# Editing a minibinder against a Thorarchaeota PPC domain-containing protein

The target was a PPC domain-containing protein from Candidatus Thorarchaeota.

Target sequence: MDPGEDVLESIEAVAKEYGIKSGQISLIGAVSKAKLGYYHRESAEYKHFMVNEDVEVVSCMGDISSHEGNIVVHAHMIVADESGKCYGGHLMIGCEVSVTIELVVIETEINLTRKYDDLTGLNLLNIH

Starting binder: MRIYYLPDSNYEVIGTKDGDSWTIVLRDKKTGEEEIKVTVKTDDPQLVILVAILVFAYYKRKNQ

Backbone model:
Amino acid sequence: MDPGEDVLESIEAVAKEYGIKSGQISLIGAVSKAKLGYYHRESAEYKHFMVNEDVEVVSCMGDISSHEGNIVVHAHMIVADESGKCYGGHLMIGCEVSVTIELVVIETEINLTRKYDDLTGLNLLNIH
Amino acid sequence: MRIYYLPDSNYEVIGTKDGDSWTIVLRDKKTGEEEIKVTVKTDDPQLVILVAILVFAYYKRKNQ
């Protein structure tokens, strides 16, 4: 991924470019800002926070799956500032690449699909 | 089964499984040329990722 690109959108673009419907992802690199979420089960919604500074992407791991024929990228990310303080959460649109991001995708042989779960209000993995 | 190492928009290193072997190909996306091709006999996908990273690093050093 190149400077100025959105991390999540770029993973989605890679999946589309290579026809990847199911896989495991990991990446490292640097962003100039990060938008990270956490799910509030009681309200059935994501809350988020912003890190508006250059930070290192220490870890980002997740999966590519499908829901109703559409590609879904689900990942969690940890970033670290210059003092080594870390912030983590659900990867959201709003993470801008500053220098570079190196992406690894491991395509799976098993189709990963998601199904809406009434109890949580989330589209959870459904291996069937 | 494939493993993708995507360091930037200019290069791709793709491992493709064929039986008990992996063929790992570094391609220049601008020209479409295969720059390096290696075969590794392994059942460990982490070794494939490591080889893909090293193949890219080797190529970049030789072409500085």
């Amino acid at each position: 991924m190149d400077p100025g690109e959105d991390v999540l959108e770029s993973i989605e673009a890679v999946a589309k470019e290579y026809g990847i419907k199911s896989g495991q992802i990991s990446l490292i690199g640097a962003v100039s800002k990060a938008k990270l979420g956490y799910y509030h089960r009681e309200s059935a919604e994501y809350k988020h926070f912003m890190v508006n500074e250059d930070v290192e992407v220490v870890s980002c791991m997740g999966d590519i799956s499908s829901h109703e024929g559409n590609i879904v990228v689900h990942a969690h990310m940890i970033v670290a500032d210059e003092s080594g303080k870390c912030y983590g959460g659900h990867l959201m649109i709003g993470c801008e690449v500053s220098v570079t991001i190196e992406l690894v995708v491991i395509e799976t042989e098993i189709n990963l699909t998601r199904k809406y779960d009434d109890l949580t209000g989330l589209n959870l993995l459904n291996i069937h | 089964m494939r493993i993708y190492y995507l360091p930037d928009s200019n290069y791709e290193v793709i491992g493709t499984k064929d039986g008990d072997s992996w063929t790992i190909v570094l391609r220049d996306k601008k020209t479409g040329e295969e720059e390096i091709k290696v075969t590794v006999k392994t059942d460990d996908p982490q070794l494939v990722i490591l080889v893909a990273i090293l193949v890219f690093a080797y190529y970049k050093r030789k072409n500085q």

All structures and binding outcomes here are computed predictions, not measurements.

## Round 1: Tyr4 to Phe, Gln46 to Leu

Changing the binder's Tyr4 to Phe and Gln46 to Leu tightened its predicted hold. Phe4 kept tyrosine's packing against the target's Tyr18, Ile20 and Val105, a greasy patch that may have no use for a hydroxyl. Leu46 made no lasting contact, while binder Arg2 gained a salt bridge to target Glu107 and a hydrogen bond to Tyr18's backbone. Both edits were kept.

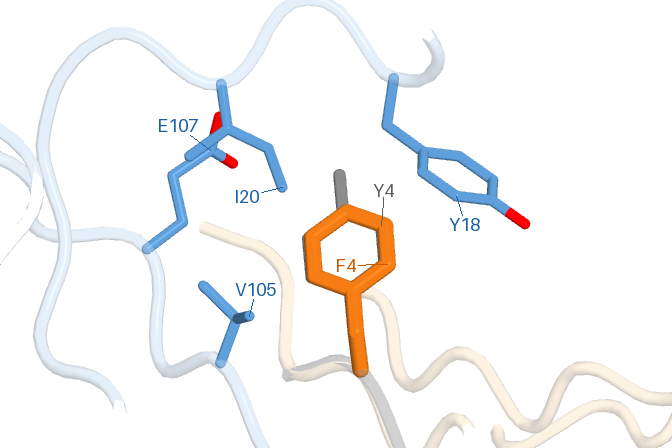
Tyr4 to Phe, with the old side chain gray, the new one orange, and target Tyr18, Ile20, Val105 and Glu107 blue. In every panel, a dashed line is a polar contact in that particular model; a bond that most other predictions lack is treated as absent in the text.

## Round 2: Phe4 to Tyr, Tyr5 to Phe, Ala52 to Met

Swapped into the best design so far, Tyr4, Phe5 and Met52 impaired predicted binding. Without a hydroxyl, Phe5 could not hydrogen-bond to target Glu102. Tyr4 packed like phenylalanine and Met52 stayed outside the interface, but binder Arg2 lost its new bonds.

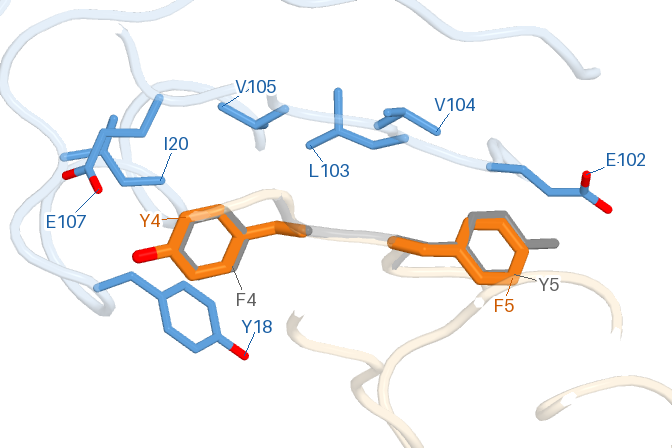
Phe4 to Tyr and Tyr5 to Phe, with target Tyr18, Glu102 and Val105.

## Round 3: Arg2 to Tyr, Ile14 to Phe

With Tyr2 and Phe14 on the binder, predicted affinity fell sharply. No reliable bound arrangement emerged. Tyrosine could not replace arginine's charge beside target Glu107, and phenylalanine may have crowded target Tyr18, where Ile14 had rested.

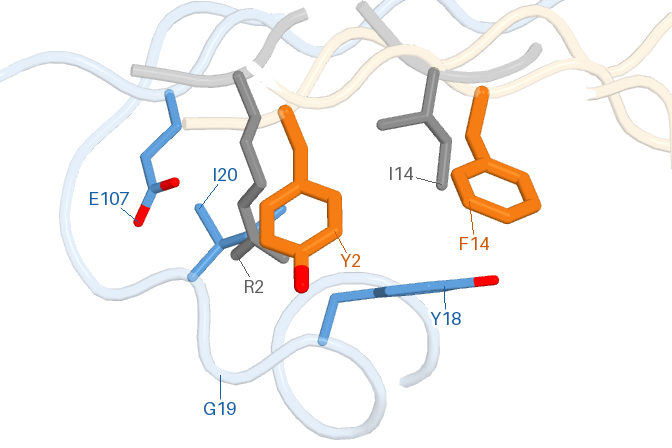
Arg2 to Tyr and Ile14 to Phe, with target Tyr18 and Glu107.

## Round 4: Lys29 to Leu, Ile49 to Leu

Putting leucine at positions 29 and 49 greatly loosened the modeled hold and left the binder's placement uncertain. Lys29 had bonded to target Glu17 and Tyr18, which leucine's side chain cannot do. Reshaping Ile49 may also have disturbed its fit against target Val104 and Ile106.

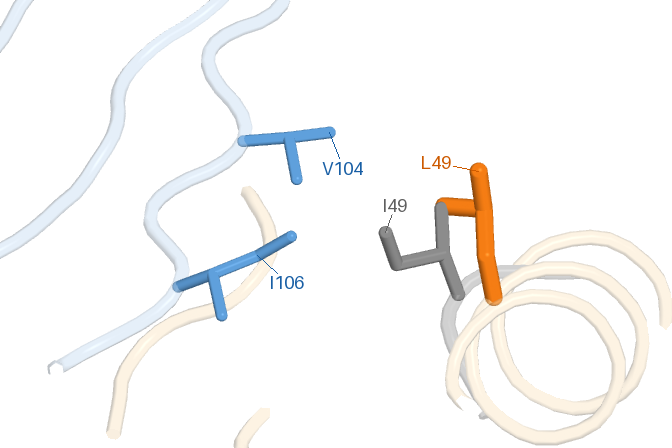
Ile49 to Leu, overlaid on the earlier design's pose, with target Val104 and Ile106.

## Round 5: Arg2 to Lys, Ile49 to Ala

Introducing Lys2 and Ala49 weakened predicted binding. Lysine kept the backbone hydrogen bonds to target Glu107 but lost arginine's side-chain contacts, suggesting that charge alone was not enough. The small Ala49 only grazed target Val104 and no longer reached Ile106.

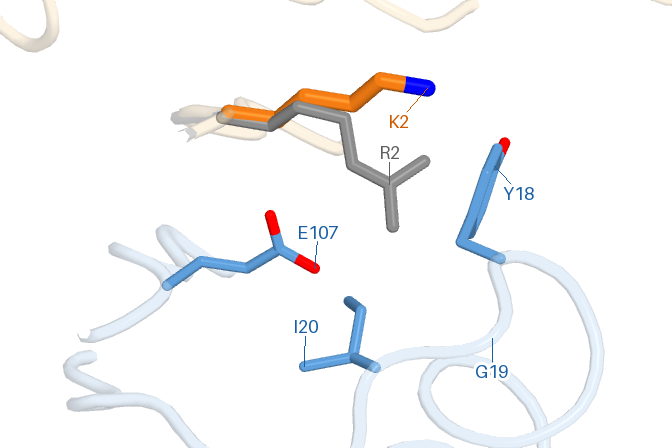
Arg2 to Lys, with target Tyr18 and Glu107.

## Round 6: Tyr5 to Leu, Ile14 to Thr

The variant with Leu5 and Thr14 had much lower computed affinity. Leucine gave up the hydrogen bond to target Glu102, and the smaller, more polar threonine no longer rested against target Tyr18.

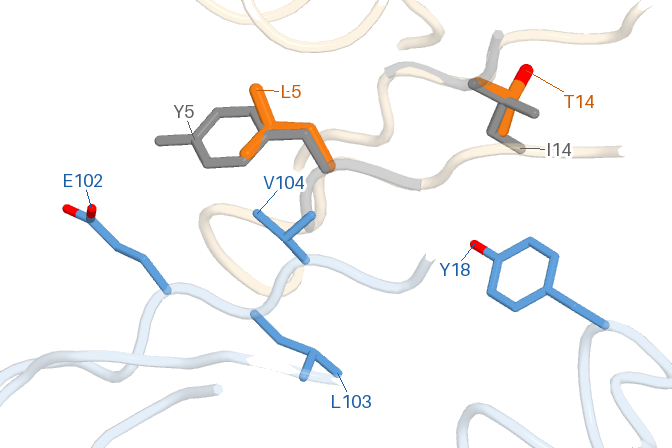
Tyr5 to Leu and Ile14 to Thr, with target Tyr18 and Glu102.

## Round 7: Ser9 to Gly, Lys41 to Pro, Leu54 to Ala

Changing to Gly9, Pro41 and Ala54 left the predicted hold about the same. Glycine's backbone took over serine's hydrogen bonding to target Asp2, and the other two positions made no lasting target contact. The edits were not kept.

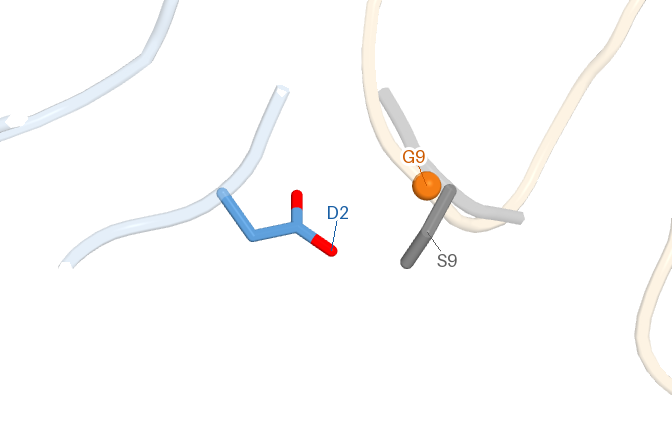
Ser9 to Gly, with target Asp2.

## Round 8: Ile3 to Val, Tyr5 to Lys

Swapping in Val3 and Lys5 severely impaired predicted binding, and the complex could not be modeled with confidence. Valine offered less surface for target Ile106, and lysine, despite its complementary charge, may have been a poor substitute for tyrosine beside target Glu102.

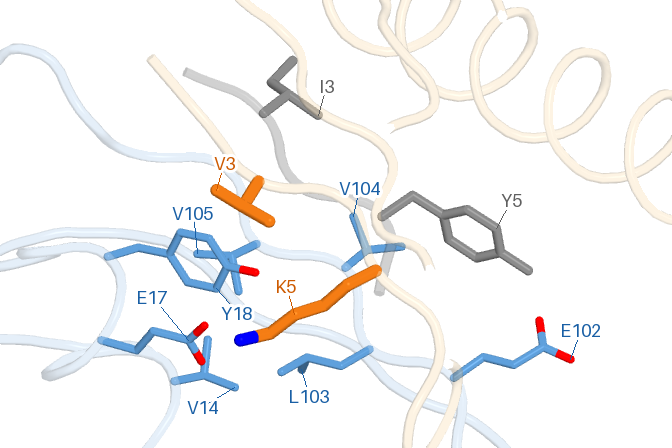
Tyr5 to Lys and Ile3 to Val, overlaid on the earlier design's pose, with target Glu102 through Val105.

## Round 9: Phe4 to Glu, Leu6 to Arg, Ile49 to Thr

With Glu4, Arg6 and Thr49, expected affinity dropped steeply and no clear docking emerged. All three edits made hydrophobic contact residues charged or polar. Leu6 had nestled against target Val14, Tyr18 and Leu103, where burying a charge would probably be costly.

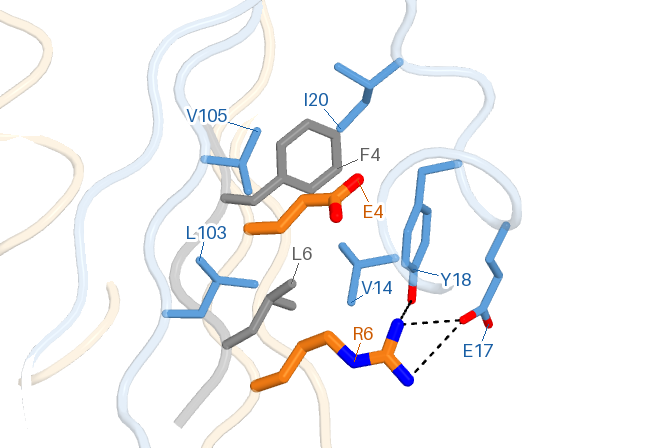
Leu6 to Arg and Phe4 to Glu, with target Val14, Tyr18, Leu103 and Val105.

## Round 10: Arg2 to Asn, Ser9 to Thr

Changing to Asn2 and Thr9 loosened the modeled hold. Threonine preserved the hydrogen bond to target Asp2, making position 2 the likelier cause: asparagine hydrogen-bonded to target Glu107 but lost the salt bridge and the link to Tyr18's backbone.

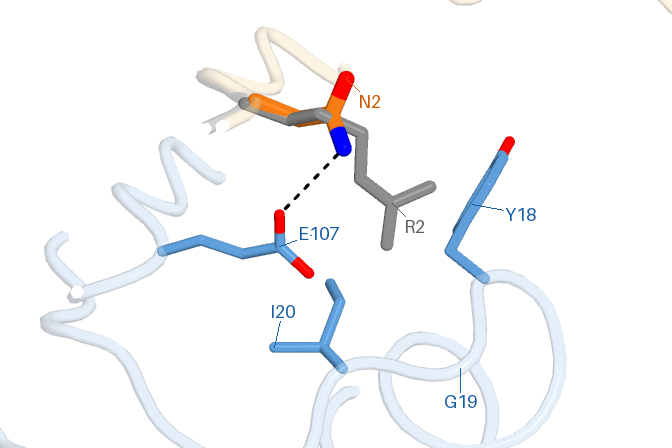
Arg2 to Asn, with target Tyr18 and Glu107.

## Round 11: Arg2 to Tyr, Ile49 to Leu

Placed in the best design so far, Tyr2 and Leu49 greatly weakened predicted binding and gave no dependable complex. Losing the salt bridge to target Glu107 plausibly contributed, but both edits had already appeared in poorly faring variants, and neither was tested alone.

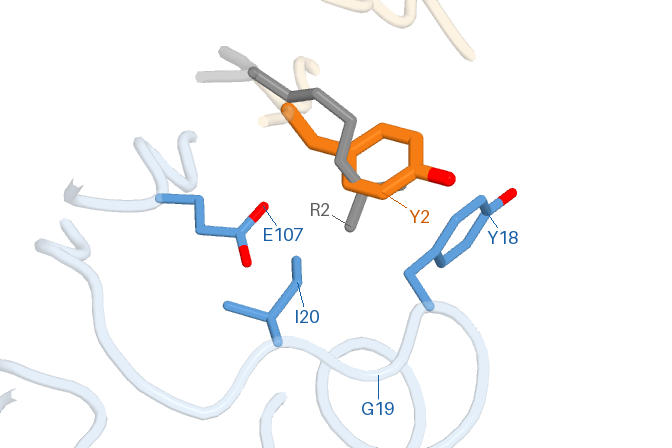
Arg2 to Tyr, with target Tyr18 and Glu107.

## Round 12: Arg2 to Lys, Leu6 to Asn

The binder carrying Lys2 and Asn6 had far lower predicted affinity and no settled position on the target. Lys2 had accompanied a milder loss in round 5, hinting that polar asparagine was ill suited to the target's Val14 and Leu103.

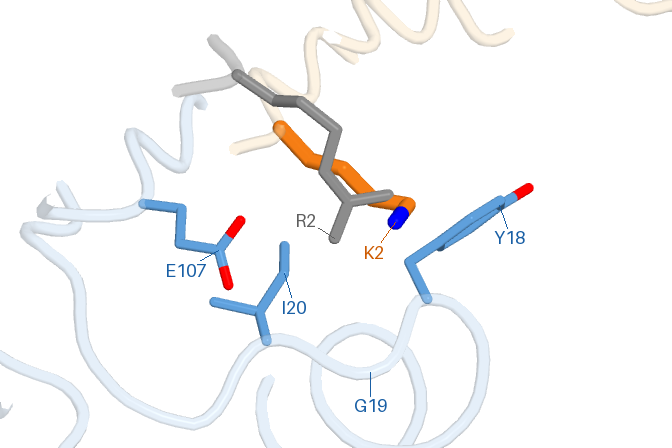
Arg2 to Lys, with target Tyr18, Gly19, Ile20 and Glu107.

## Round 13: Pro7 to Val, Glu12 to Pro

Changing to Val7 and Pro12 tightened the predicted hold. Valine, which has the backbone NH that proline lacks, traded a hydrogen bond to target Thr100 for one to target Met1's backbone and packed against Glu102. Pro12 removed a negative charge near target Glu17, probably easing repulsion.

Binder Tyr5 also gained packing against target Val104. There were apparent costs: binder positions 6, 12 and 29 lost contacts with target Tyr18, and binder Asp8 now sat near target Asp2. Both edits were carried forward.

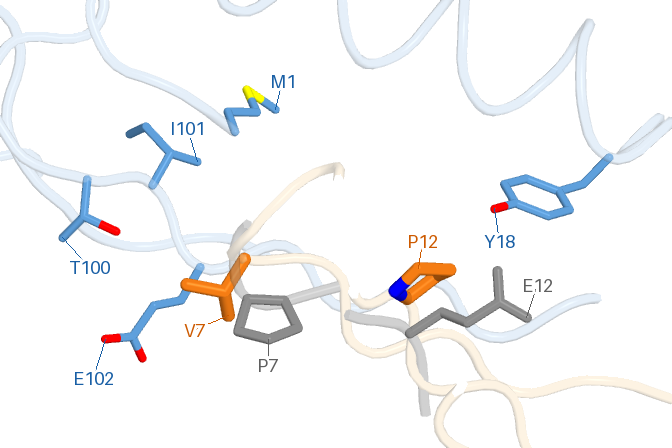
Pro7 to Val and Glu12 to Pro, with target Met1, Tyr18, Thr100 and Glu102.

## Round 14: Asp8 to Lys, Asp43 to Asn, Tyr59 to Phe

Added to that design, Lys8, Asn43 and Phe59 boosted predicted binding. Lys8 only brushed the target, so any benefit probably came from ending the repulsion with target Asp2. Binder Ser9 gained a hydrogen bond to target Glu5. Asn43 and Phe59 made no lasting target contact, though indirect effects were possible. All three were kept.

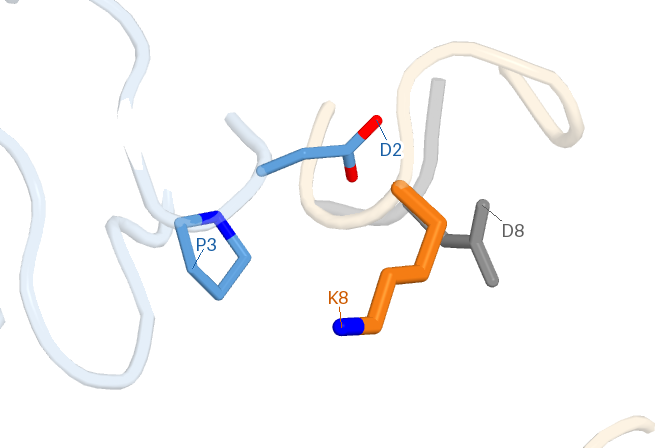
Asp8 to Lys, with target Asp2 and Pro3.

## Round 15: Leu6 to Ile, Ile49 to Met

With Ile6 and Met49, computed affinity fell below that of the best design so far. Position 6 stopped packing against target Leu103, position 49 lost target Ile106, and binder Tyr5 lost its hydrogen bond to target Glu102. Both replacements were hydrophobic, so shape seemed to matter too.

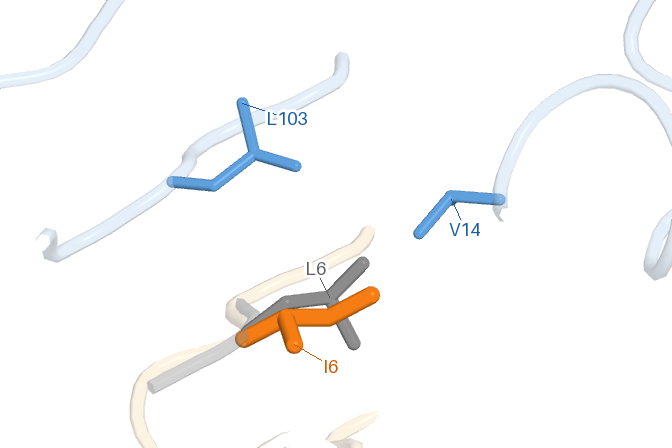
Leu6 to Ile, with target Val14 and Leu103.

## Round 16: Phe4 to Thr, Ile14 to Leu

Changing to Thr4 and Leu14 made the predicted hold far looser and the docking uncertain. Both original residues had leaned on target Tyr18, and threonine was probably too small to cover phenylalanine's patch.

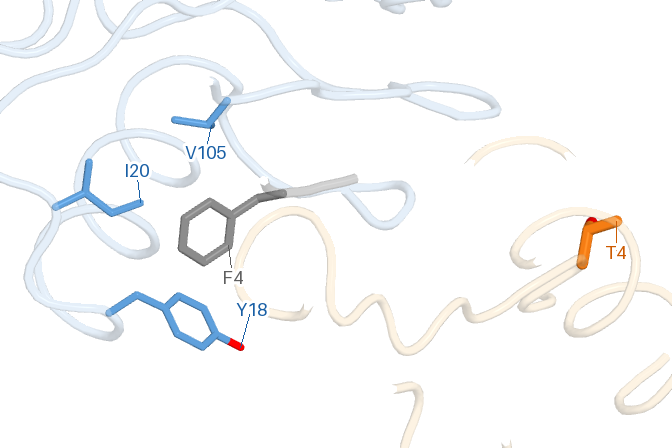
Phe4 to Thr, overlaid on the earlier design's pose, with target Tyr18, Ile20 and Val105.

## Round 17: Arg2 to Val, Leu6 to Trp, Val7 to Leu

Swapping in Val2, Trp6 and Leu7 badly impaired modeled binding, leaving no trustworthy contacts to inspect. Val2 could not form a salt bridge with target Glu107, and the larger residues may have crowded the target around Glu102 and Leu103.

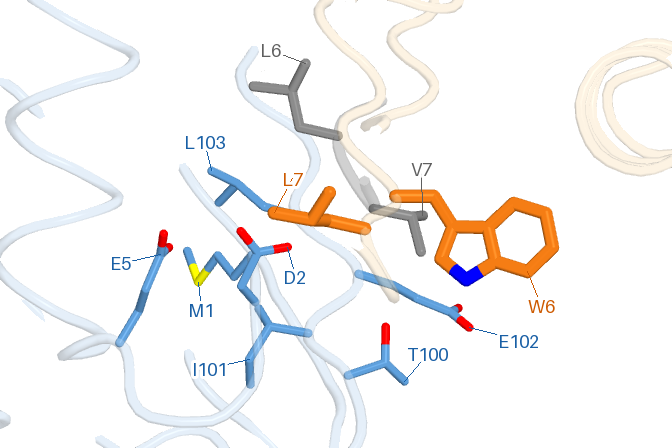
Val7 to Leu and Leu6 to Trp, with target Met1, Glu102 and Leu103.

## Round 18: Arg2 to Trp, Phe4 to Trp

With tryptophan at positions 2 and 4, predicted affinity plunged and the binder could not be placed reliably. The charge partner for target Glu107 was gone, and two bulky side chains may have hindered backbone pairing with the target.

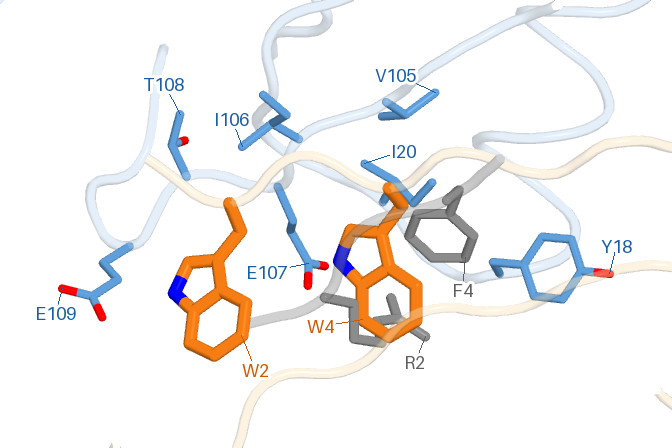
Phe4 to Trp and Arg2 to Trp, overlaid on the earlier design's pose, with target Tyr18, Val105 and Glu107.

## The final design

The best design came from round 14 and was predicted to bind far better than the start, with a confidently modeled interface. It combined Tyr4 to Phe, Pro7 to Val, Asp8 to Lys, Glu12 to Pro, Asp43 to Asn, Gln46 to Leu and Tyr59 to Phe.

Final binder: MRIFYLVKSNYPVIGTKDGDSWTIVLRDKKTGEEEIKVTVKTNDPLLVILVAILVFAYFKRKNQ

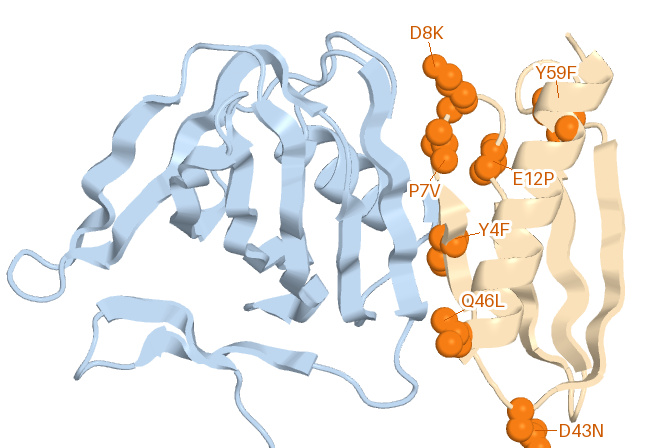
The final complex, with the target pale blue, the binder pale orange and side chains that differ from the start as orange spheres.

## What this target wants

Edits always came in groups, so preferences at single positions are inferences. The predictions favor a binder strand whose positions 2, 4 and 6 pair backbone to backbone with target Glu107, Val105 and Leu103. They favor arginine at 2, reaching both Glu107 and Tyr18 on the target, and Phe4, Leu6 and Ile14 over the hydrophobic patch around target Tyr18.

On the strand's other face, binder Ile3, Tyr5 and the helix's Ile49 cover target Val104 and Ile106, with tyrosine's hydroxyl bonding to Glu102. Binder Val7 and Ser9 engage the target's N-terminus, and Lys29 pairs with target Glu17.

The predictions argue against replacing binder Arg2 or Tyr5, making the hydrophobic contacts polar or much bulkier, and placing acidic side chains near the target's Asp2 or Glu17.